# Reading a Mixed Surface: Swaps in a Two-Helix Minibinder

## The problem this site poses

How does a small protein hold a surface that is greasy in one place and charged in the next? The target is a DUF3168 domain-containing protein from a Planctomycetaceae bacterium, and the binder is a 70-residue minibinder.

Target sequence: MSLATDIADAVVTELAHYAFSQDFEPKMLVLPDFSTEELETLRVSVVPGGVEIDQATRSSSKYTVTVSIGVQKRITGTPEETVATMGALVDEIADFLKSTDLSQFPAAQWHSLTNEPIYVPEHLSQKRTFTSVLSLKYLLFD

Starting binder sequence: EDPLTADEIFMMQTLIEMAKEGSEDIEDDLEFLESFVERRSKRSDREAREALQAYLRELRRLYREQKARQ

Backbone model:
Amino acid sequence: MSLATDIADAVVTELAHYAFSQDFEPKMLVLPDFSTEELETLRVSVVPGGVEIDQATRSSSKYTVTVSIGVQKRITGTPEETVATMGALVDEIADFLKSTDLSQFPAAQWHSLTNEPIYVPEHLSQKRTFTSVLSLKYLLFD
Amino acid sequence: EDPLTADEIFMMQTLIEMAKEGSEDIEDDLEFLESFVERRSKRSDREAREALQAYLRELRRLYREQKARQ
Repeated sequence: MSLATDIADAVVTELAHYAFSQDFEPKMLVLPDFSTEELETLRVSVVPGGVEIDQATRSSSKYTVTVSIGVQKRITGTPEETVATMGALVDEIADFLKSTDLSQFPAAQWHSLTNEPIYVPEHLSQKRTFTSVLSLKYLLFD
Repeated sequence: EDPLTADEIFMMQTLIEMAKEGSEDIEDDLEFLESFVERRSKRSDREAREALQAYLRELRRLYREQKARQ
């Protein structure tokens, strides 16, 4: 529990200190649930995920920690233009994180990243909202 | 260009030890280490790059030995 939140907080810190092509205030959230009004501003939510613990050696453990990042914004133009523009930002975030150490948690090493879904069609069609999710895995040995 | 940190060294040493103890996940660990070495080399000096390659070669060697016994 605290491991996942510590790593999620470290991810927030890295995102907050980098200059992306669009401005946002990253926040750690347990349950990101935004109103339509709140989504008029770009929202980047960092959500602690799971911790998988495996035996590494006879005297050490391997921790695989999952963190999710939700990127959401209400669309104001065509869905196609929004997906292209916001998708580029999502790619920036992914590229940044896969090559960035967690300065507040240096023992955790980036393992992998998945962007799924790239966007949620129902959110676009029914809520006029772009929603994309990045899933990160970090490895820690102890 | 940064030298390897104690945490990075511990991680790579642990992957090697896991392989020596007969890890069932050595193929996945090797894939991870290959990716890590590639990314980390970009900001490493010569000494660090040589160390990264040495750890990767050792894990590859252990992987091949494991497969040869199966």

The target's Phe141, Leu139, Trp110 and His111 offer aromatic and nonpolar surface. Around them lie positive Arg58 and Lys62, negative Asp54, Asp101 and Asp142, and a loop with Pro106 and Ala107. The binder meets this patch with helix 1, helix 2 and the loop between them. Each candidate below is compared with the reference, the best design so far. Every structure and outcome here is computed, not measured, so whether any design really binds is unknown.

## Asp7Trp/Thr14Trp

What happens when two helix 1 residues, Asp7 and Thr14, both become tryptophan? In the reference, which is the starting design, Asp7 packs against the target's Ala107 and Thr14 against its Phe141.

This pair is expected to reduce affinity greatly, and the reference stays. The model settles on no reliable placement for the candidate, so its new contacts can't be read. Two bulky rings may simply be too large for the space the smaller side chains occupy.

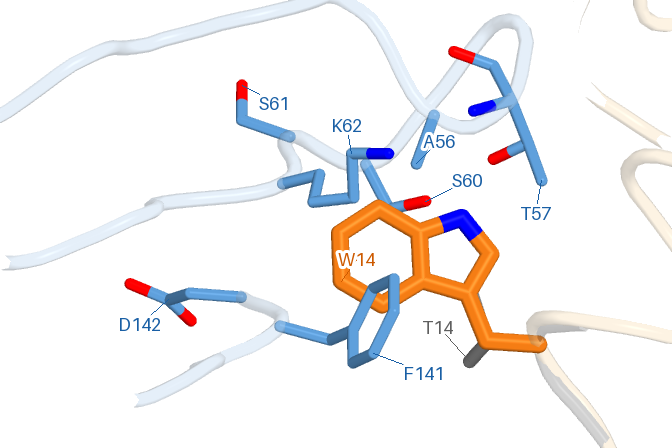
Close-up of Thr14Trp laid onto the earlier design's pose, with the old side chain gray, the new one orange and target residues including Ala56, Thr57 and Phe141 blue. Only one of the repeated predictions is pictured each time, with dashes for its possible hydrogen bonds; a bond that most other predictions lack is treated as absent in the text.

## Gln13Arg/Met18Glu/Glu21Gln

Can helix 1 take a new positive charge at 13, a negative one at 18 and a neutral amide at 21? Gln13 has no steady target contact. Met18 packs on the target's Ala56 and Phe141, while Glu21 packs on Thr57 and hydrogen-bonds to the backbone of Arg58.

The candidate is expected to reduce affinity, so the reference is unchanged. Arg13 finds no steady partner, Glu18 keeps Ala56 but loses Phe141, and Gln21 makes only faint contact. Binder Asp25 gains a salt bridge with target Lys62, apparently too little to compensate. One plausible factor is that Gln21 lacks the negative charge that suits Arg58.

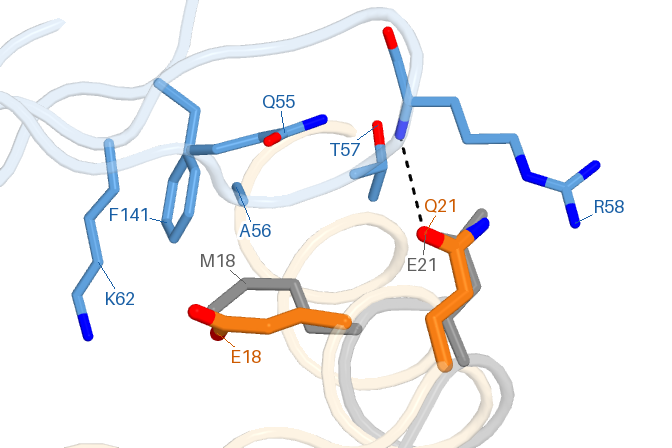
Close-up of Met18Glu and Glu21Gln beside target residues Ala56, Thr57, Arg58 and Phe141.

## Phe32Leu/Arg43Thr

Do two helix 2 positions tolerate smaller side chains, leucine at 32 and threonine at 43? Phe32 lies against the target's His111 and Leu139, and Arg43 forms a salt bridge with its Asp101.

A large drop in affinity is expected, and the reference holds its place. No dependable pose emerges to show what the new residues touch. Threonine has no charge to offer Asp101, which may contribute, but the two swaps can't be separated.

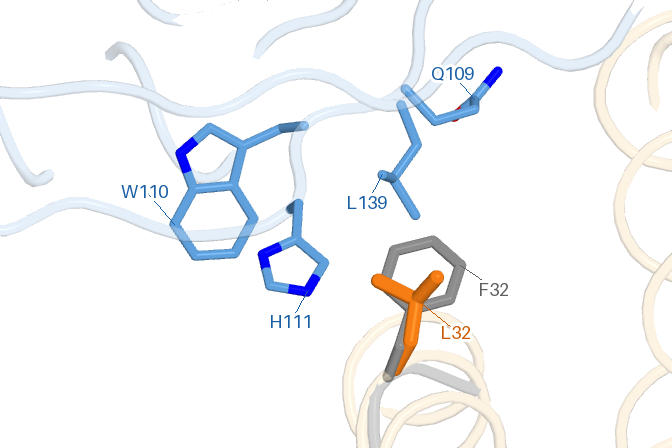
Close-up of Phe32Leu laid onto the earlier design's pose, near target residues Trp110, His111 and Leu139.

## Phe32Asn/Arg39Trp

What if helix 2 carries a polar asparagine at 32 and an aromatic tryptophan at 39? Phe32 again covers the target's His111 and Leu139. Arg39 packs on Trp110 and hydrogen-bonds to that residue's backbone.

Together, these swaps are expected to reduce affinity by a wide margin, leaving the reference in place. The predicted complex is too uncertain for its contacts to be interpreted. Asparagine is probably a poor substitute for phenylalanine beside nonpolar Leu139.

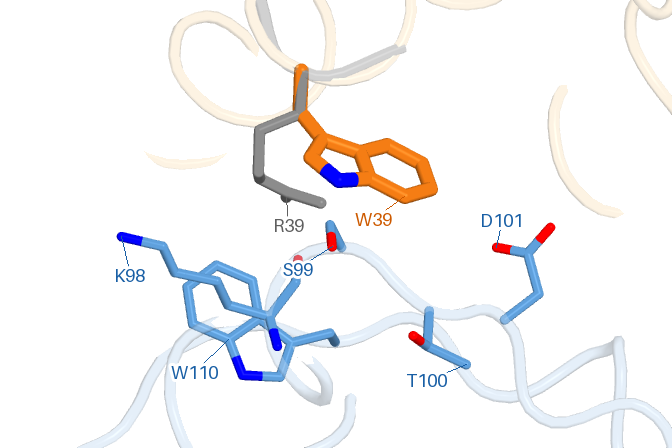
Close-up of Arg39Trp laid onto the earlier design's pose, near target residues Lys98, Asp101 and Trp110.

## Asp7Asn/Phe10Lys

How does helix 1 fare with a neutral amide at 7 and a positive charge at 10? Asp7 packs on the target's Ala107, and Phe10 on its Phe141.

This candidate is expected to enhance affinity and becomes the new reference. Asn7 now reaches both Pro106 and Ala107, while Lys10 only grazes Phe141. Elsewhere, Glu21 gains a salt bridge with target Arg58, although Asp29 loses its salt bridge with Lys62 and Arg39 its hydrogen bond to the Trp110 backbone. An uncharged residue may suit the Pro106–Ala107 loop better than aspartate; which swap matters more is unresolved.

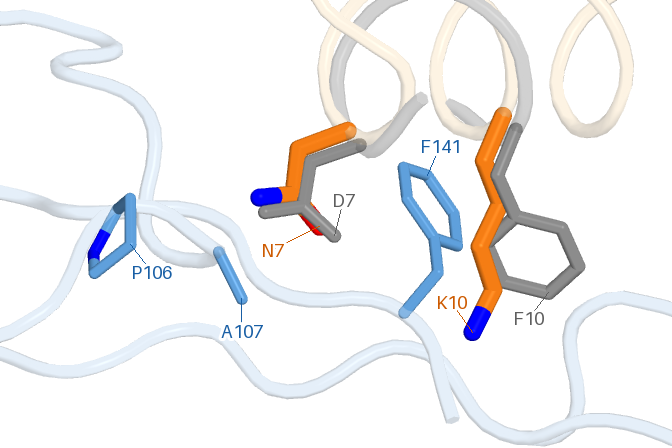
Close-up of Asp7Asn and Phe10Lys beside target residues Pro106, Ala107 and Phe141.

## Asn7Tyr/Met11Val/Arg39Tyr

Could tyrosine serve at both 7 and 39, with valine at 11? On helix 1, Asn7 packs on the target's Pro106 and Ala107, and Met11 on Gln109 and Phe141. On helix 2, Arg39 packs on Trp110 and hydrogen-bonds to the backbone of Lys98.

Affinity is expected to be greatly reduced, so the reference remains. The model can't place this complex with confidence, and the replacement contacts stay unknown. Losing arginine's positive charge and long reach at 39 is one possible cause among three.

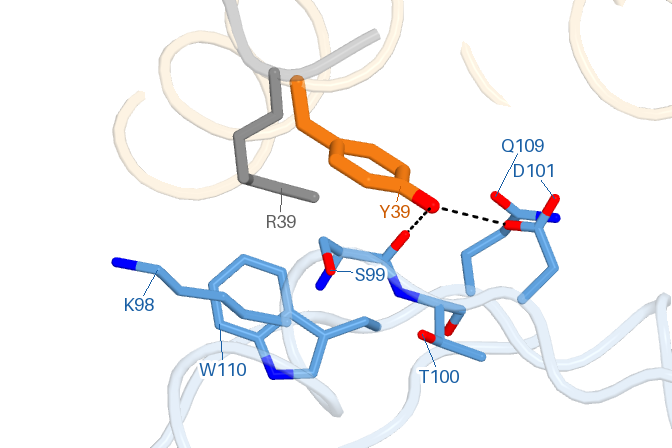
Close-up of Arg39Tyr near target residues Lys98, Asp101, Gln109 and Trp110.

## Met11Leu/Glu21Leu/Asp25Asn

What do leucines at 11 and 21 do on helix 1, alongside asparagine at 25 in the loop? Met11 packs on the target's Gln109 and Phe141. Glu21 packs on Thr57 and Arg58, with both a salt bridge to Arg58 and a hydrogen bond to its backbone. Asp25 lightly contacts Lys62.

The combination is expected to reduce affinity, and the reference carries on. Leu11 keeps both contacts, but Leu21 retains only Thr57 and Asn25 has no steady contact. Asp29 does regain its salt bridge with Lys62. The clearest loss is at 21, where a nonpolar side chain can't pair with charged Arg58.

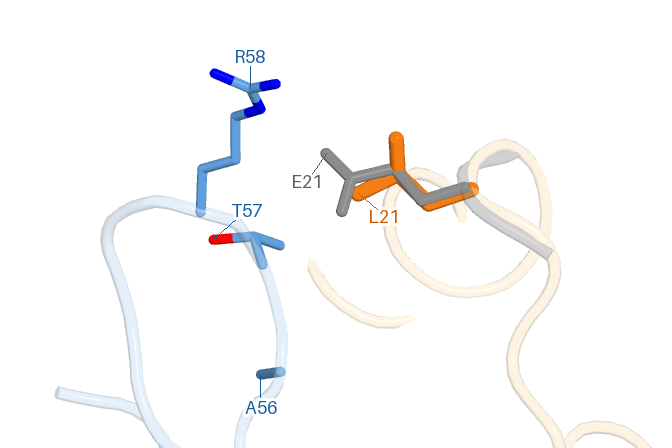
Close-up of Glu21Leu beside target residues Ala56, Thr57 and Arg58.

## Glu21Arg/Phe36Glu/Arg43Phe

Can the charges be rearranged, with arginine at 21, glutamate at 36 and phenylalanine at 43? Glu21, on helix 1, holds the target's Arg58 by salt bridge and backbone hydrogen bond. On helix 2, Phe36 packs on Gln109, and Arg43 is paired with Asp101.

The candidate is expected to reduce affinity severely, and the reference is kept. Its modelled pose is not trustworthy enough to list contacts. Arginine at 21 would bring like charge toward Arg58, and phenylalanine at 43 would leave Asp101 without its partner, so either could contribute.

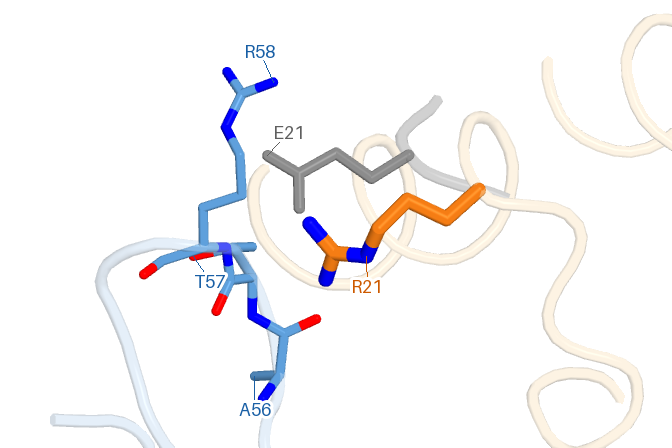
Close-up of Glu21Arg laid onto the earlier design's pose, near target residues Ala56, Thr57 and Arg58.

## Thr5Ser/Asp25Gln/Asp29Asn

What follows from trading two acids for amides, at 25 in the connecting loop and 29 on helix 2, with serine at 5 near the start of the chain? Thr5 has no steady target contact, and Asp25 and Asp29 each make slight contact with Lys62.

Affinity is expected to be enhanced, and this candidate takes over as the reference. Gln25 hydrogen-bonds to target Lys62 and to the backbone of Gln55; Asn29 still touches Lys62 only lightly, and Ser5 touches nothing steadily. Glutamine's longer polar side chain probably helps at 25, though the swaps were not tested separately.

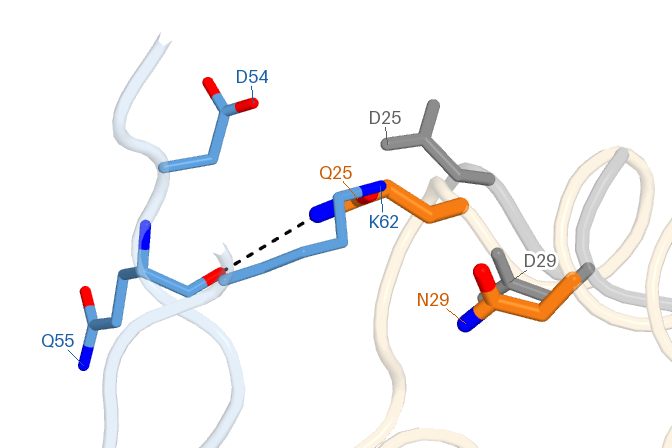
Close-up of Asp25Gln and Asp29Asn beside target residues Asp54, Gln55 and Lys62.

## Thr14Ile/Glu17Gln/Met18Ala

How does helix 1 respond to isoleucine at 14, glutamine at 17 and alanine at 18? Thr14 packs on the target's Phe141, Glu17 on Thr57, and Met18 on both Ala56 and Phe141.

These swaps are expected to enhance affinity, and the reference now includes them. Ile14 and Gln17 keep their partners, while Ala18 makes only light contact with Ala56 and Thr57. Gln25 exchanges its Gln55 backbone hydrogen bond for contact and a hydrogen bond with target Asp54, and Asn29 gains one with Lys62. Isoleucine likely offers Phe141 more nonpolar surface than threonine does, but credit belongs to the set.

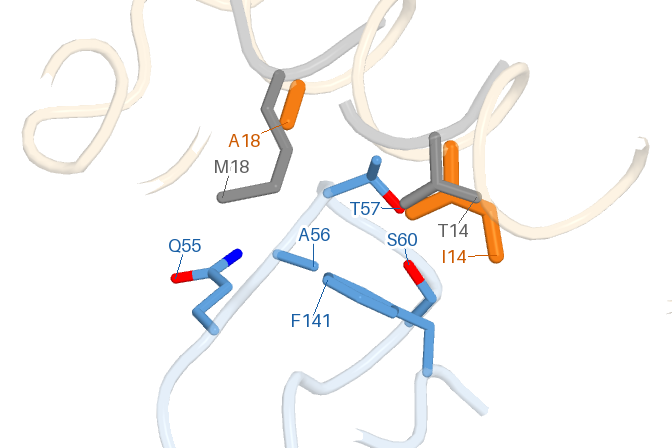
Close-up of Thr14Ile and Met18Ala beside target residues Ala56, Thr57, Ser60 and Phe141.

## Glu21Asp/Phe32Gln/Arg39Val

What if 21 keeps its charge on a shorter side chain, while helix 2 takes glutamine at 32 and valine at 39? Glu21 grips the target's Arg58 and packs on Thr57. Phe32 packs on His111 and Leu139; Arg39 packs on Lys98 and Trp110 and hydrogen-bonds to the Trp110 backbone.

A large reduction in affinity is expected, so the reference survives. With no firm pose, the fate of each contact is unknown. Valine can't make arginine's side-chain hydrogen bond, one likely weakness among several.

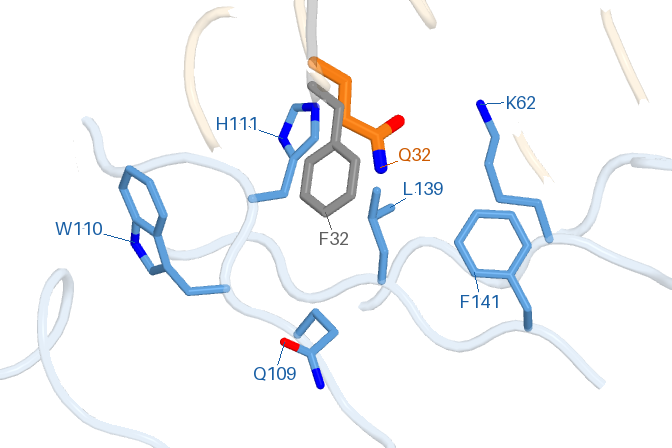
Close-up of Phe32Gln near target residues Trp110, His111, Leu139 and Phe141.

## Met11Leu/Asn29Gln

Does a nonpolar exchange at 11 combine well with a longer amide at 29? Met11, on helix 1, packs on the target's Gln109 and Phe141; Asn29, on helix 2, hydrogen-bonds to Lys62.

The pair is expected to reduce affinity greatly, and the reference is retained. Leu11 preserves both contacts, but Gln29 has no steady one, and Gln25 loses its contact and hydrogen bond with Asp54. Asn7 gains contact with Pro106. The lost polar contacts are the likelier explanation, though they seem modest for so large a drop.

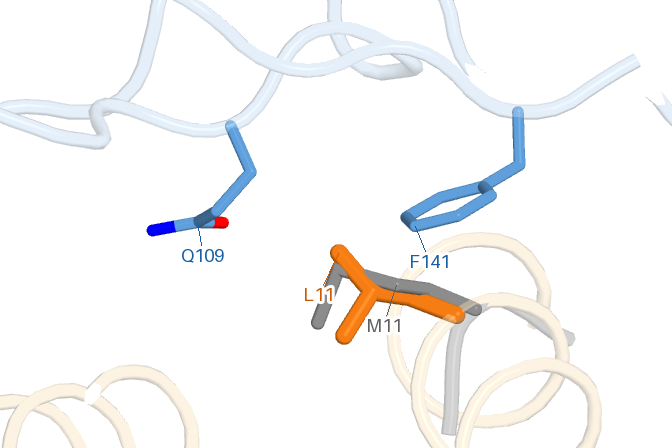
Close-up of Met11Leu beside target residues Gln109 and Phe141.

## Met11Glu/Glu21Asp/Phe32Ile

Can helix 1 accept glutamate at 11 and aspartate at 21 while helix 2 takes isoleucine at 32? Met11 covers the target's Gln109 and Phe141, Glu21 holds Arg58 and Thr57, and Phe32 covers His111 and Leu139.

Affinity is expected to fall sharply, leaving the reference as it was. Glu11 keeps only Phe141, Asp21 barely reaches Thr57 and Arg58, and Ile32 keeps only Leu139. Gln25 also loses Asp54, whereas Ile14 gains Ser60 and Glu8 is no longer near like-charged Asp101. Aspartate's shorter side chain probably explains the weaker hold on Arg58.

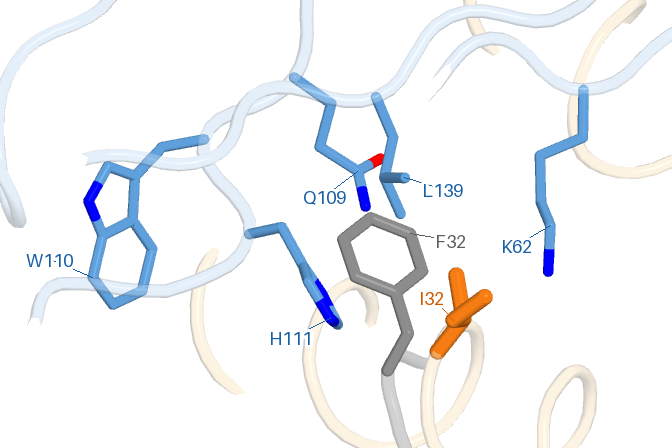
Close-up of Phe32Ile near target residues Gln109, Trp110, His111 and Leu139.

## Asn7Ala/Ile14Gly

How much side chain does helix 1 need at 7 and 14, if they become alanine and glycine? Asn7 packs on the target's Ala107, and Ile14 on its Phe141.

Expect a large reduction in affinity here; the reference does not change. Ala7 contacts Pro106 instead of Ala107, and Gly14 hardly meets Phe141. Ala18 gains packing on Ala56, while Glu21 loses its packing on Arg58. Glycine has no side chain to cover Phe141, a likely contributor.

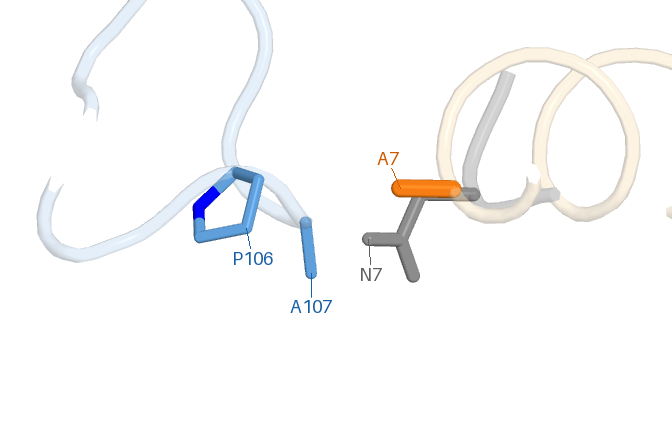
Close-up of Asn7Ala beside target residues Pro106 and Ala107.

## Ile14Tyr/Glu21Asp/Phe32Leu

Would tyrosine at 14 work with aspartate at 21 and leucine at 32? On helix 1, Ile14 packs on the target's Phe141 and Glu21 engages Thr57 and Arg58. On helix 2, Phe32 packs on His111 and Leu139.

This set is expected to reduce affinity by a large amount, and the reference continues. The prediction gives no clear view of the new interface. Tyrosine's greater bulk at 14 may be hard to accommodate, but the other two swaps could matter as much.

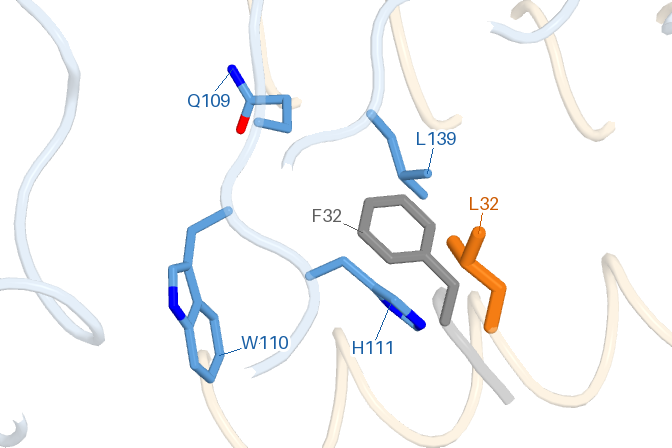
Close-up of Phe32Leu near target residues Gln109, Trp110, His111 and Leu139.

## Leu15Ala/Glu21Gln/Ser23Val

What changes with alanine at 15, glutamine at 21 and valine at 23, where helix 1 gives way to the loop? Leu15 packs on the target's Phe141, Glu21 holds Arg58 and Thr57, and Ser23 lightly contacts Ala56.

The result is expected to reduce affinity greatly, with the reference still ahead. Ala15 loses Phe141. Gln21 keeps its packing and backbone hydrogen bond but not the salt bridge, and Val23 packs on Ala56. Gln25 loses Asp54, and Arg39 loses Lys98. Alanine is probably too small to replace leucine's nonpolar cover.

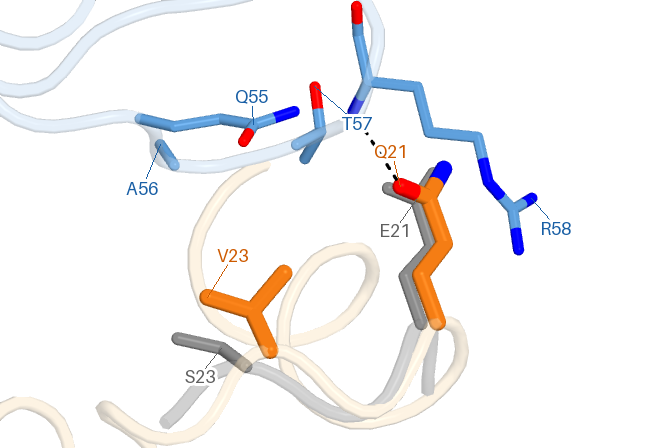
Close-up of Glu21Gln and Ser23Val beside target residues Gln55, Ala56, Thr57 and Arg58.

## Ile14Thr/Phe36Tyr/Arg39Thr

What do three added hydroxyl groups do, with threonine at 14 on helix 1 and tyrosine at 36 and threonine at 39 on helix 2? Ile14 packs on the target's Phe141 and Phe36 on Gln109. Arg39 packs on Lys98 and Trp110 and hydrogen-bonds to the Trp110 backbone.

The candidate is expected to reduce affinity strongly, so the reference stands. Thr14 still packs on Phe141, and Tyr36 hydrogen-bonds to Gln109, but Thr39 only brushes Lys98 and Trp110. Asn7 gains Pro106, Gln25 loses its hydrogen bond to Asp54, and Glu8 moves away from Asp101. Threonine's short side chain likely explains the weakened contact at 39.

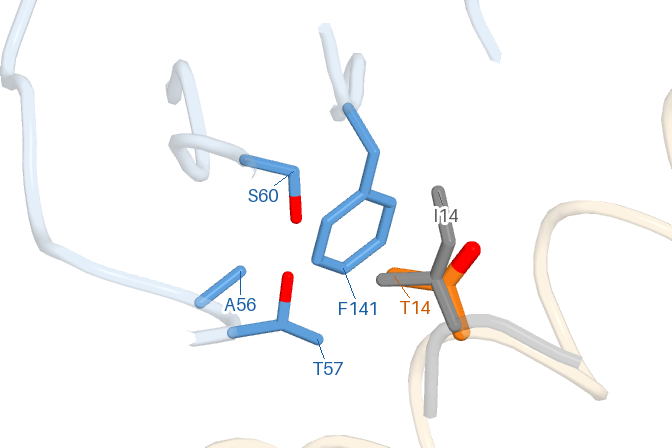
Close-up of Ile14Thr beside target residues Ala56, Thr57, Ser60 and Phe141.

## The final design

The best design overall is the reference formed by Thr14Ile/Glu17Gln/Met18Ala on top of the earlier accepted swaps. Its affinity is expected to be far greater than the starting design's.

Final binder sequence: EDPLSANEIKMMQILIQAAKEGSEQIEDNLEFLESFVERRSKRSDREAREALQAYLRELRRLYREQKARQ

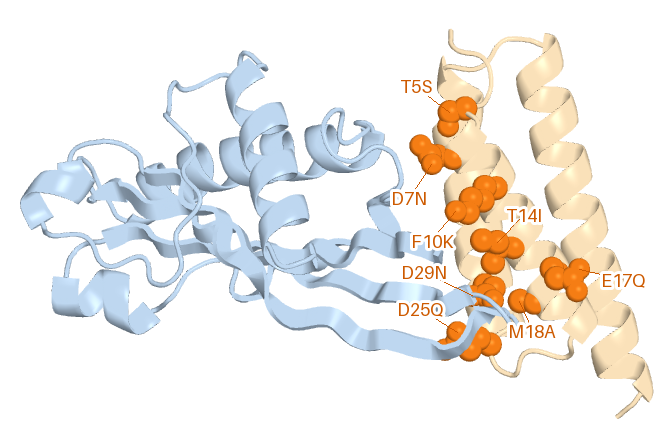
The whole final complex, with the target pale blue, the binder pale orange and the side chains that differ from the start shown as orange spheres.

## What this target wants from a binder

The predictions favor a nonpolar core with carefully matched polar contacts around it. On helix 1, Met11, Ile14 and Leu15 cover target Phe141. Position 14 seems to want a mid-sized nonpolar side chain: glycine, tyrosine and tryptophan all appear in candidates that fare much worse. Leucine at 11 preserves the contacts, so its verdict is unclear. On helix 2, Phe32 faces His111 and Leu139, and every candidate that replaces it, whether with a polar or a smaller nonpolar residue, fares much worse.

Charge needs matching too. Glu21 suits Arg58, and neutral, positive or shorter replacements all occur in weaker candidates. Arg43 pairs with Asp101, Arg39 packs on Trp110 and bonds to its backbone, and Lys10 forms a salt bridge with Asp142 in the final model. Near Asp54 and Lys62, Gln25 and Asn29 are favored, while Asn7 suits the Pro106–Ala107 loop.

The predictions advise against large aromatics at 7 or 14, loss of the arginines at 39 or 43, and a charge at 11 or 18. Because every candidate combines swaps, these remain lessons about sets, not proof about any single residue.